# Nanobody design against an EthD domain-containing protein

The target was an EthD domain-containing protein from Eurotiomycetes, possibly a single domain of it: MASTKIVTVVAYPSTTKDGQPARFDMDYYLKTHMGELIERDWRPFGMRKWTVESFPSELSLTGQTPPYIAAATIEWDNIDDFKNALTKGSEASAKDVANYTNVTPEIIIGKVTGSSAA

Starting nanobody, numbered sequentially along the chain: EVQLVESGGRLVRTGGSLRLSCAASGFLAYINRFGWFRQAPGKEREVVAAIDTNYGNTWHADSVKGRFTISRDNAKNTVYLQMNSLKPEDTAVYYCAAAFVKSLLEEDYAYWGQGTQVTVSS

All structures and binding effects described here were predicted by computation, and none was measured in an experiment.

Trial 1. Changing Y to R at position 55 in CDR2 and E to S at position 107 in CDR3 was predicted to destabilize the complex. Y55 had hydrogen-bonded to the backbone of target T15 and rested against target K17, while E107 only grazed target K83. The variant could not be placed reliably, so neither change could be singled out. The starting design remained the baseline.

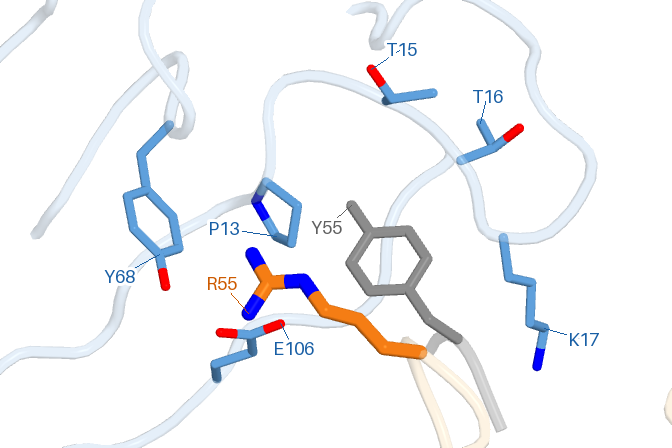
Y to R at position 55, with the old side chain gray, the new one orange and target residues, including T15, T16 and K17, blue. In every panel, a dashed line is a polar contact in that particular model; a bond that most other predictions lack is treated as absent in the text.

Trial 2. With Y to V at position 55 alone, the nanobody was predicted to bind more weakly. No dependable structure emerged, but short, branched valine probably could not replace tyrosine's contacts with the target loop carrying T15 and K17. The change was dropped.

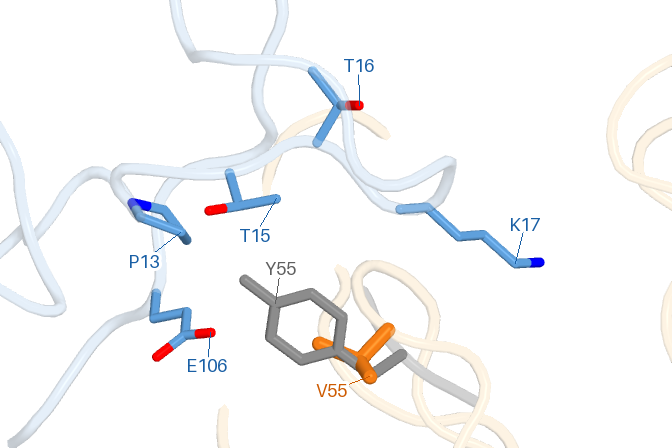
Y to V at position 55, beside target P13, T15, T16 and K17.

Trial 3. K to I at position 102 in CDR3 was predicted to destabilize the complex. The lysine had formed a salt bridge with target E106. Isoleucine has no charge to pair with that carboxylate, a likely reason for the loss, although its own position was uncertain. K102 stayed.

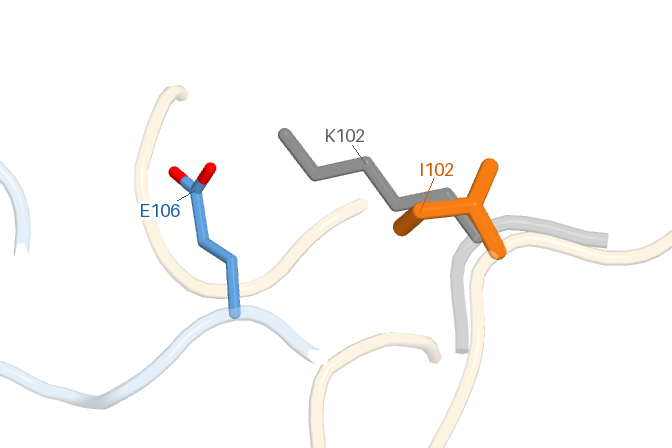
K to I at position 102, beside target E106.

Trial 4. A variant with F to G at position 100 and Y to F at position 111, both in CDR3, was predicted to bind much more weakly. F100 had lain against target L86, whereas Y111 only brushed target T87. Removing a whole ring from a hydrophobic contact seemed the likelier cause, but the changes were not separated and the new arrangement was unresolved. Both were discarded.

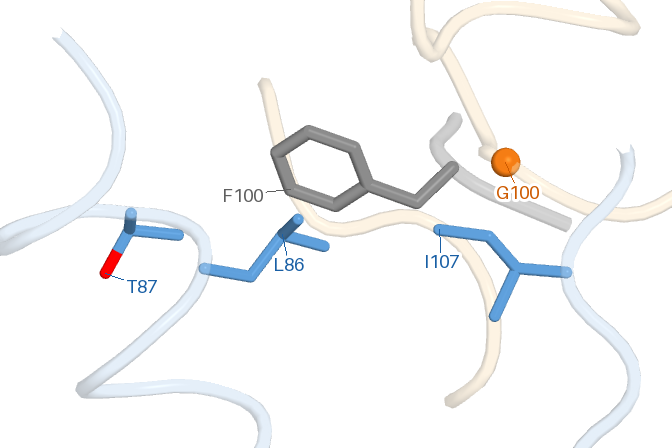
F to G at position 100, with target L86, T87 and I107.

Trial 5. Together, N to M at position 32 in CDR1 and Y to L at position 55 were predicted to destabilize the complex greatly. N32 and Y55 had hydrogen-bonded to the target backbone at P105 and T15, respectively. The nonpolar replacements probably could not supply such bonds, though there was no reliable structure to check. The baseline stood.

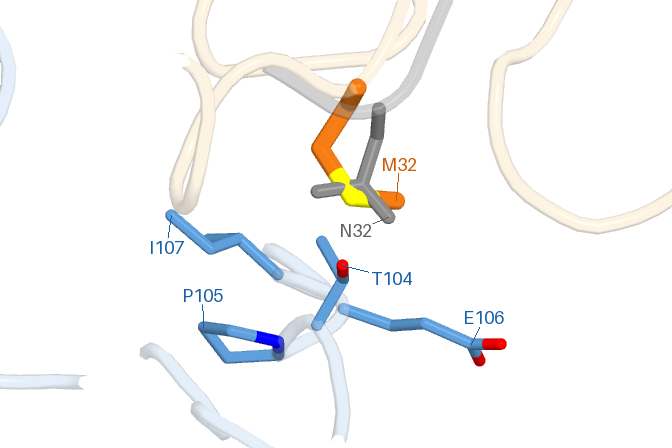
N to M at position 32, with target T104, P105, E106 and I107.

Trial 6. After F to Y at position 27 and I to L at position 31, both in CDR1, the design was predicted to bind far more weakly. F27 had leaned on target E91 and K95, and I31 had made only marginal contact with target T104. Those contacts did not explain so large a loss from conservative changes, and the variant had no clear binding geometry. Neither change was kept.

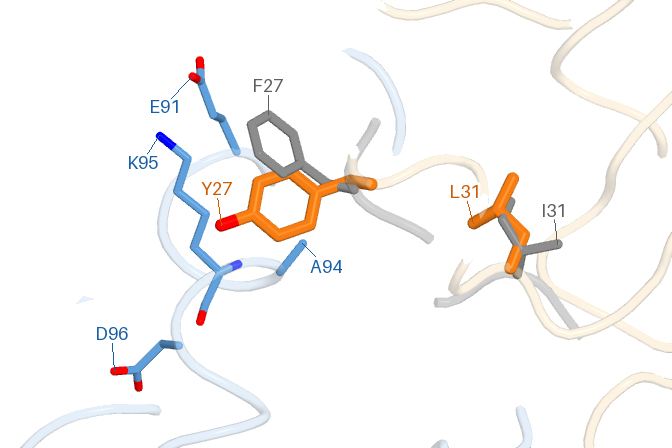
F to Y at position 27 and I to L at position 31, overlaid on the baseline pose with target E91, A94, K95 and D96.

Trial 7. F to D at position 27 with T to D at position 53 in CDR2 was predicted to destabilize the complex. T53 had only skimmed target K17 and T104. At position 27, aspartate removed a packing ring and may have been repelled by target E91, although the variant's placement was uncertain. The pair was set aside.

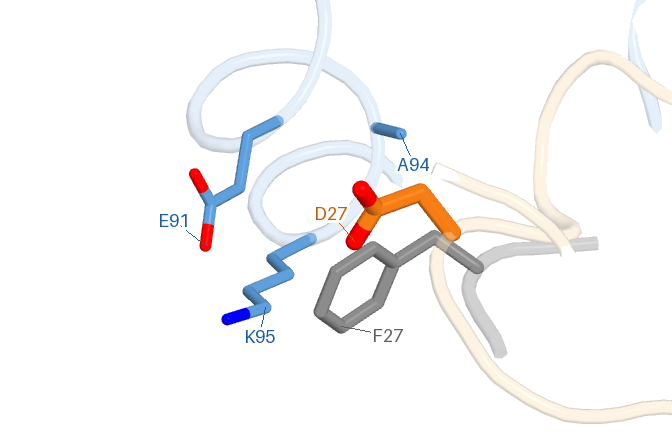
F to D at position 27, facing target E91, A94 and K95.

Trial 8. The nanobody carrying D to T at position 52 in CDR2 and E to S at position 107 was predicted to bind more weakly. D52 had no consistent target partner, and E107 scarcely reached target K83. With no trustworthy model of the variant, the contacts left this result unexplained. The baseline was unchanged.

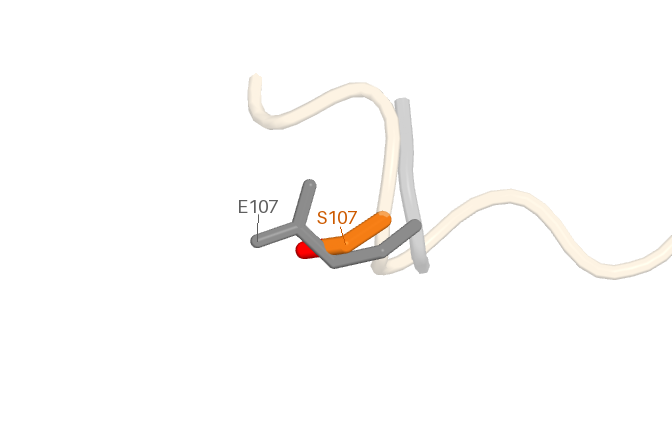
E to S at position 107, with no target residue near enough to draw.

Trial 9. Combining N to H at position 32 with V to M at position 101 in CDR3 was predicted to destabilize the complex severely. N32 had bonded to the backbone of target P105, and V101 had fitted against target strand residues I107 and I109. Both replacements were larger and may have crowded this stretch, but no firm structure showed it. Both were dropped.

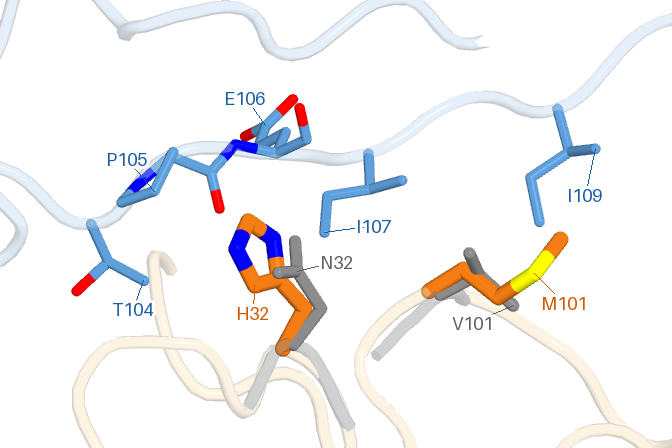
N to H at position 32 and V to M at position 101, overlaid on the baseline pose with target P105, I107 and I109.

Trial 10. With F to W at position 27 and Y to R at position 30 in CDR1, the design was predicted to bind much more weakly. Y30 had nestled among target W42, L86, S90, S93, A94, V97 and P105, hydrogen-bonding to S93. A charged arginine probably suited this largely nonpolar pocket poorly, though the bulkier ring at position 27 could also have contributed. The variant could not be positioned with confidence and was not kept.

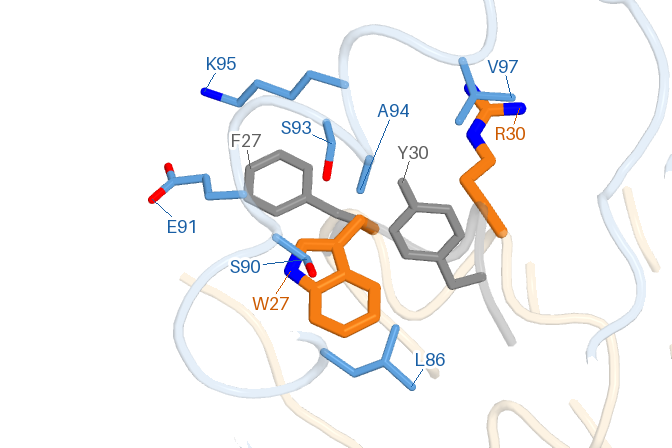
Y to R at position 30 and F to W at position 27, overlaid on the baseline pose with target L86, E91, S93, K95 and V97.

Trial 11. F to H at position 27 and G to D at position 56 in CDR2 were together predicted to stabilize the complex. H27 kept the contacts with target helix residues E91 and K95 and also reached A94. Where glycine had made no lasting contact, D56 lay against target K17 and formed a salt bridge with it. That charge pair was a plausible source of the gain, though neither change was tested alone. Both entered the baseline.

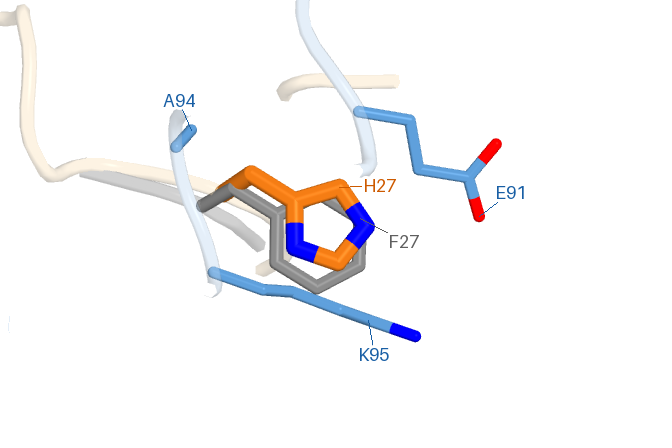
F to H at position 27, facing target E91, A94 and K95.

Trial 12. Y to H at position 30 was predicted to destabilize the complex greatly. Tyrosine had contacted target W42, L86, P105 and their neighbors while hydrogen-bonding to target S93. The smaller, more polar histidine probably filled the pocket less well, although its placement was unresolved. Y30 was retained.

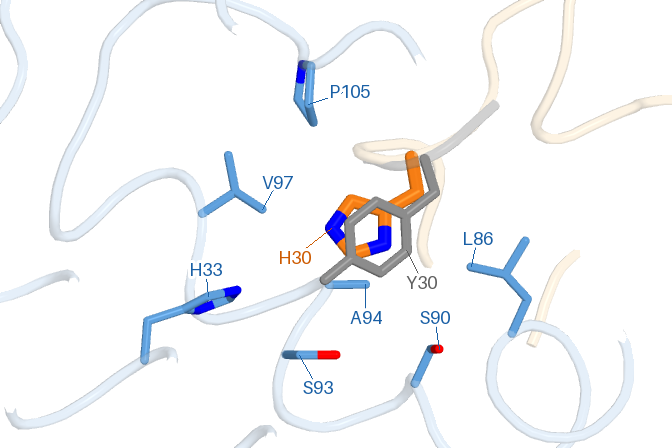
Y to H at position 30, among target H33, L86, S90, S93, A94, V97 and P105.

Trial 13. A design with Y to N at position 55 and Y to M at position 111 was predicted to bind more weakly. N55 lost the hydrogen bond to the backbone of target T15 and only grazed target K17, suggesting that it was too short for that loop. M111 also gave up tyrosine's faint contacts with target L86 and T87. Either loss could have mattered, and neither change was carried forward.

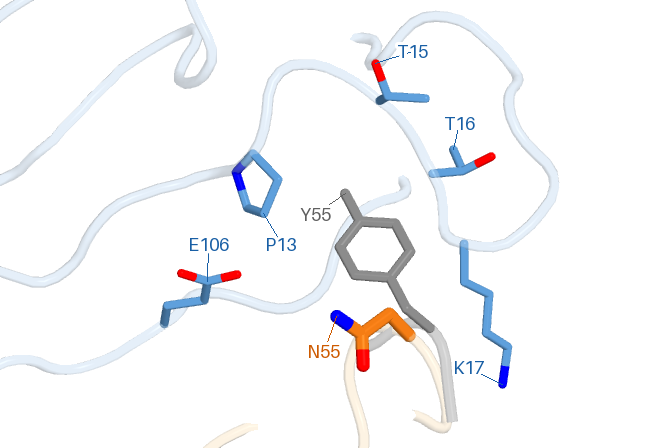
Y to N at position 55, beside target P13, T15, T16 and K17.

Trial 14. With N to I at position 54 in CDR2, the nanobody was predicted to bind much more tightly. N54 had hydrogen-bonded to target E106 and the backbone of target T104, and I54 packed against both instead. Elsewhere, N32 gained a bond to the backbone of target I107, while Y30 lost contact with target P105 and Y55 lost its bond to target T15. Polar groups must shed water to bind, so nonpolar packing may have been worth more here than asparagine's bonds. This became the baseline.

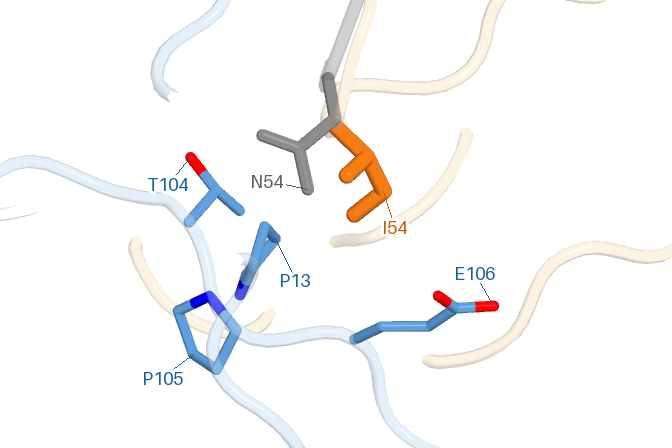
N to I at position 54, with target P13, T104, P105 and E106.

Trial 15. R to M at position 33 in CDR1 plus Y to R at position 55 was predicted to stabilize the complex. Neither residue at position 33 touched the target consistently. Y55 by now only brushed the target loop, whereas R55 hydrogen-bonded to the backbone of target T15 and T16 and to the T15 side chain. The same arginine had been part of a loss in trial 1, so its value may have depended on the new neighbors I54 and D56 or on the accompanying change. Both changes were kept.

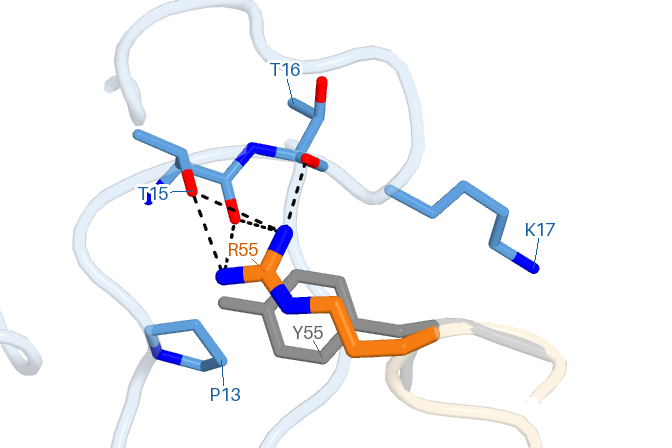
Y to R at position 55, beside target P13, T15, T16 and K17.

Trial 16. The variant with Y to V at position 30 and T to I at position 53 was predicted to bind far more weakly. Y30 had filled its pocket, now also touching target I107, and the backbone of T53 had hydrogen-bonded to target K17. Valine was probably too short to replace the ring, but the changes came together and gave no reliable structure. The baseline held.

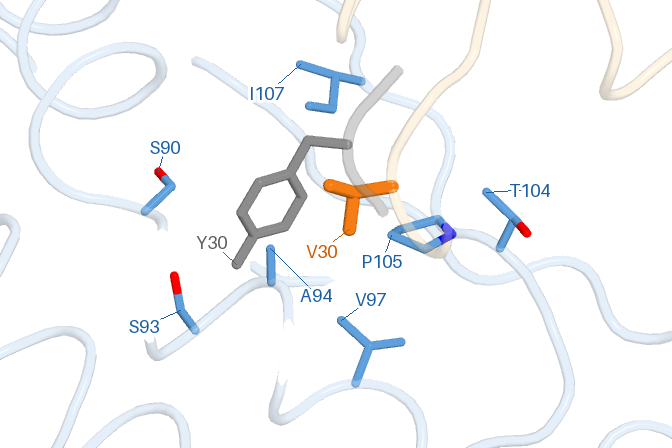
Y to V at position 30, among target S90, S93, A94, V97, P105 and I107.

Trial 17. I to N at position 54, paired with Y to F at position 109 in CDR3, was predicted to destabilize the complex strongly. N54 regained its bond to the backbone of target T104 and touched target E106, while binder position 109 had no steady partner before or after. Read alongside trial 14, this pointed to the loss of isoleucine as the likely cause. Both changes were discarded.

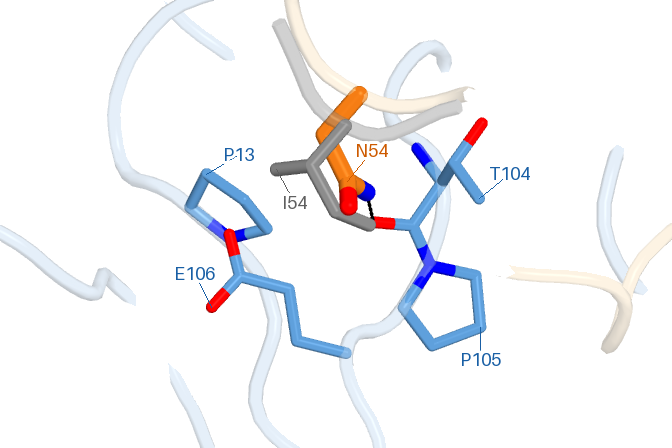
I to N at position 54, with target P13, T104, P105 and E106.

Trial 18. Following Y to F at position 30 and T to V at position 53, the nanobody was predicted to bind more weakly. F30 stayed in the pocket and reached target V97, but lost the hydrogen bond to target S93 and the contacts with W42 and I107. V53 rested on target T104, and the backbone bond to target K17 disappeared. Either lost bond could have contributed, and the baseline was retained.

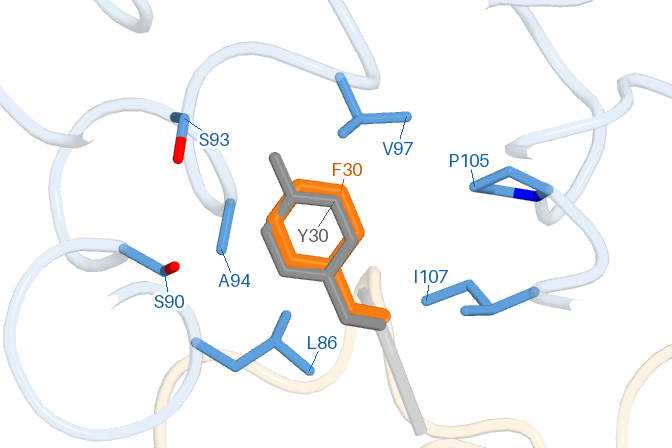
Y to F at position 30, among target L86, S90, S93, A94, V97 and P105.

The best design came from trial 15 and was predicted to bind much more tightly than the start, with a confidently modelled interface. It carried F to H at position 27, R to M at position 33, N to I at position 54, Y to R at position 55 and G to D at position 56.

Final sequence: EVQLVESGGRLVRTGGSLRLSCAASGHLAYINMFGWFRQAPGKEREVVAAIDTIRDNTWHADSVKGRFTISRDNAKNTVYLQMNSLKPEDTAVYYCAAAFVKSLLEEDYAYWGQGTQVTVSS

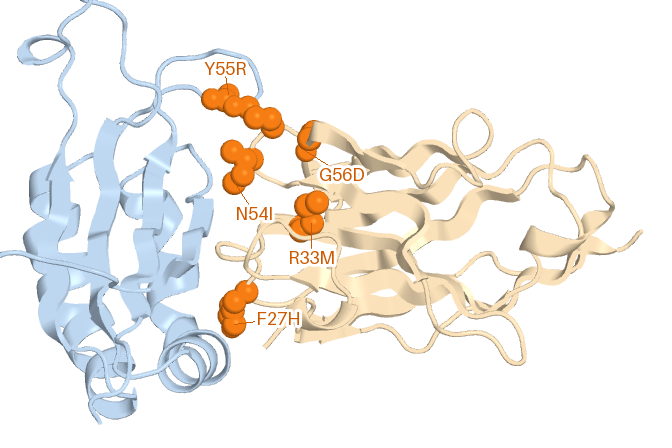
The whole final complex, with the target pale blue, the binder pale orange and side chains that differ from the start as orange spheres.

In CDR1, the predictions favored tyrosine at position 30, with a ring for the pocket lined by target W42, L86 and P105 and a hydroxyl for target S93. They also favored keeping N32 to bond with the target backbone, and accepted histidine at position 27 against target E91 and K95. In CDR2, they preferred nonpolar isoleucine at position 54 against target T104 and E106. Alongside it, the best design had a long hydrogen-bond donor, R55, for target T15 and T16, and an acid, D56, for target K17, although each arrived with a second change. In CDR3, they favored retaining hydrophobic F100 against target L86, compact V101 against target I107 and I109, and positive K102 opposite target E106.

The clearest things to avoid, according to the predictions, were histidine at position 30, asparagine at position 54, valine at position 55 and isoleucine in place of the charge at position 102. Paired changes also argued, less directly, against other replacements of Y30, other short side chains at position 55, larger ones at positions 32 and 101, and removing the ring at position 100.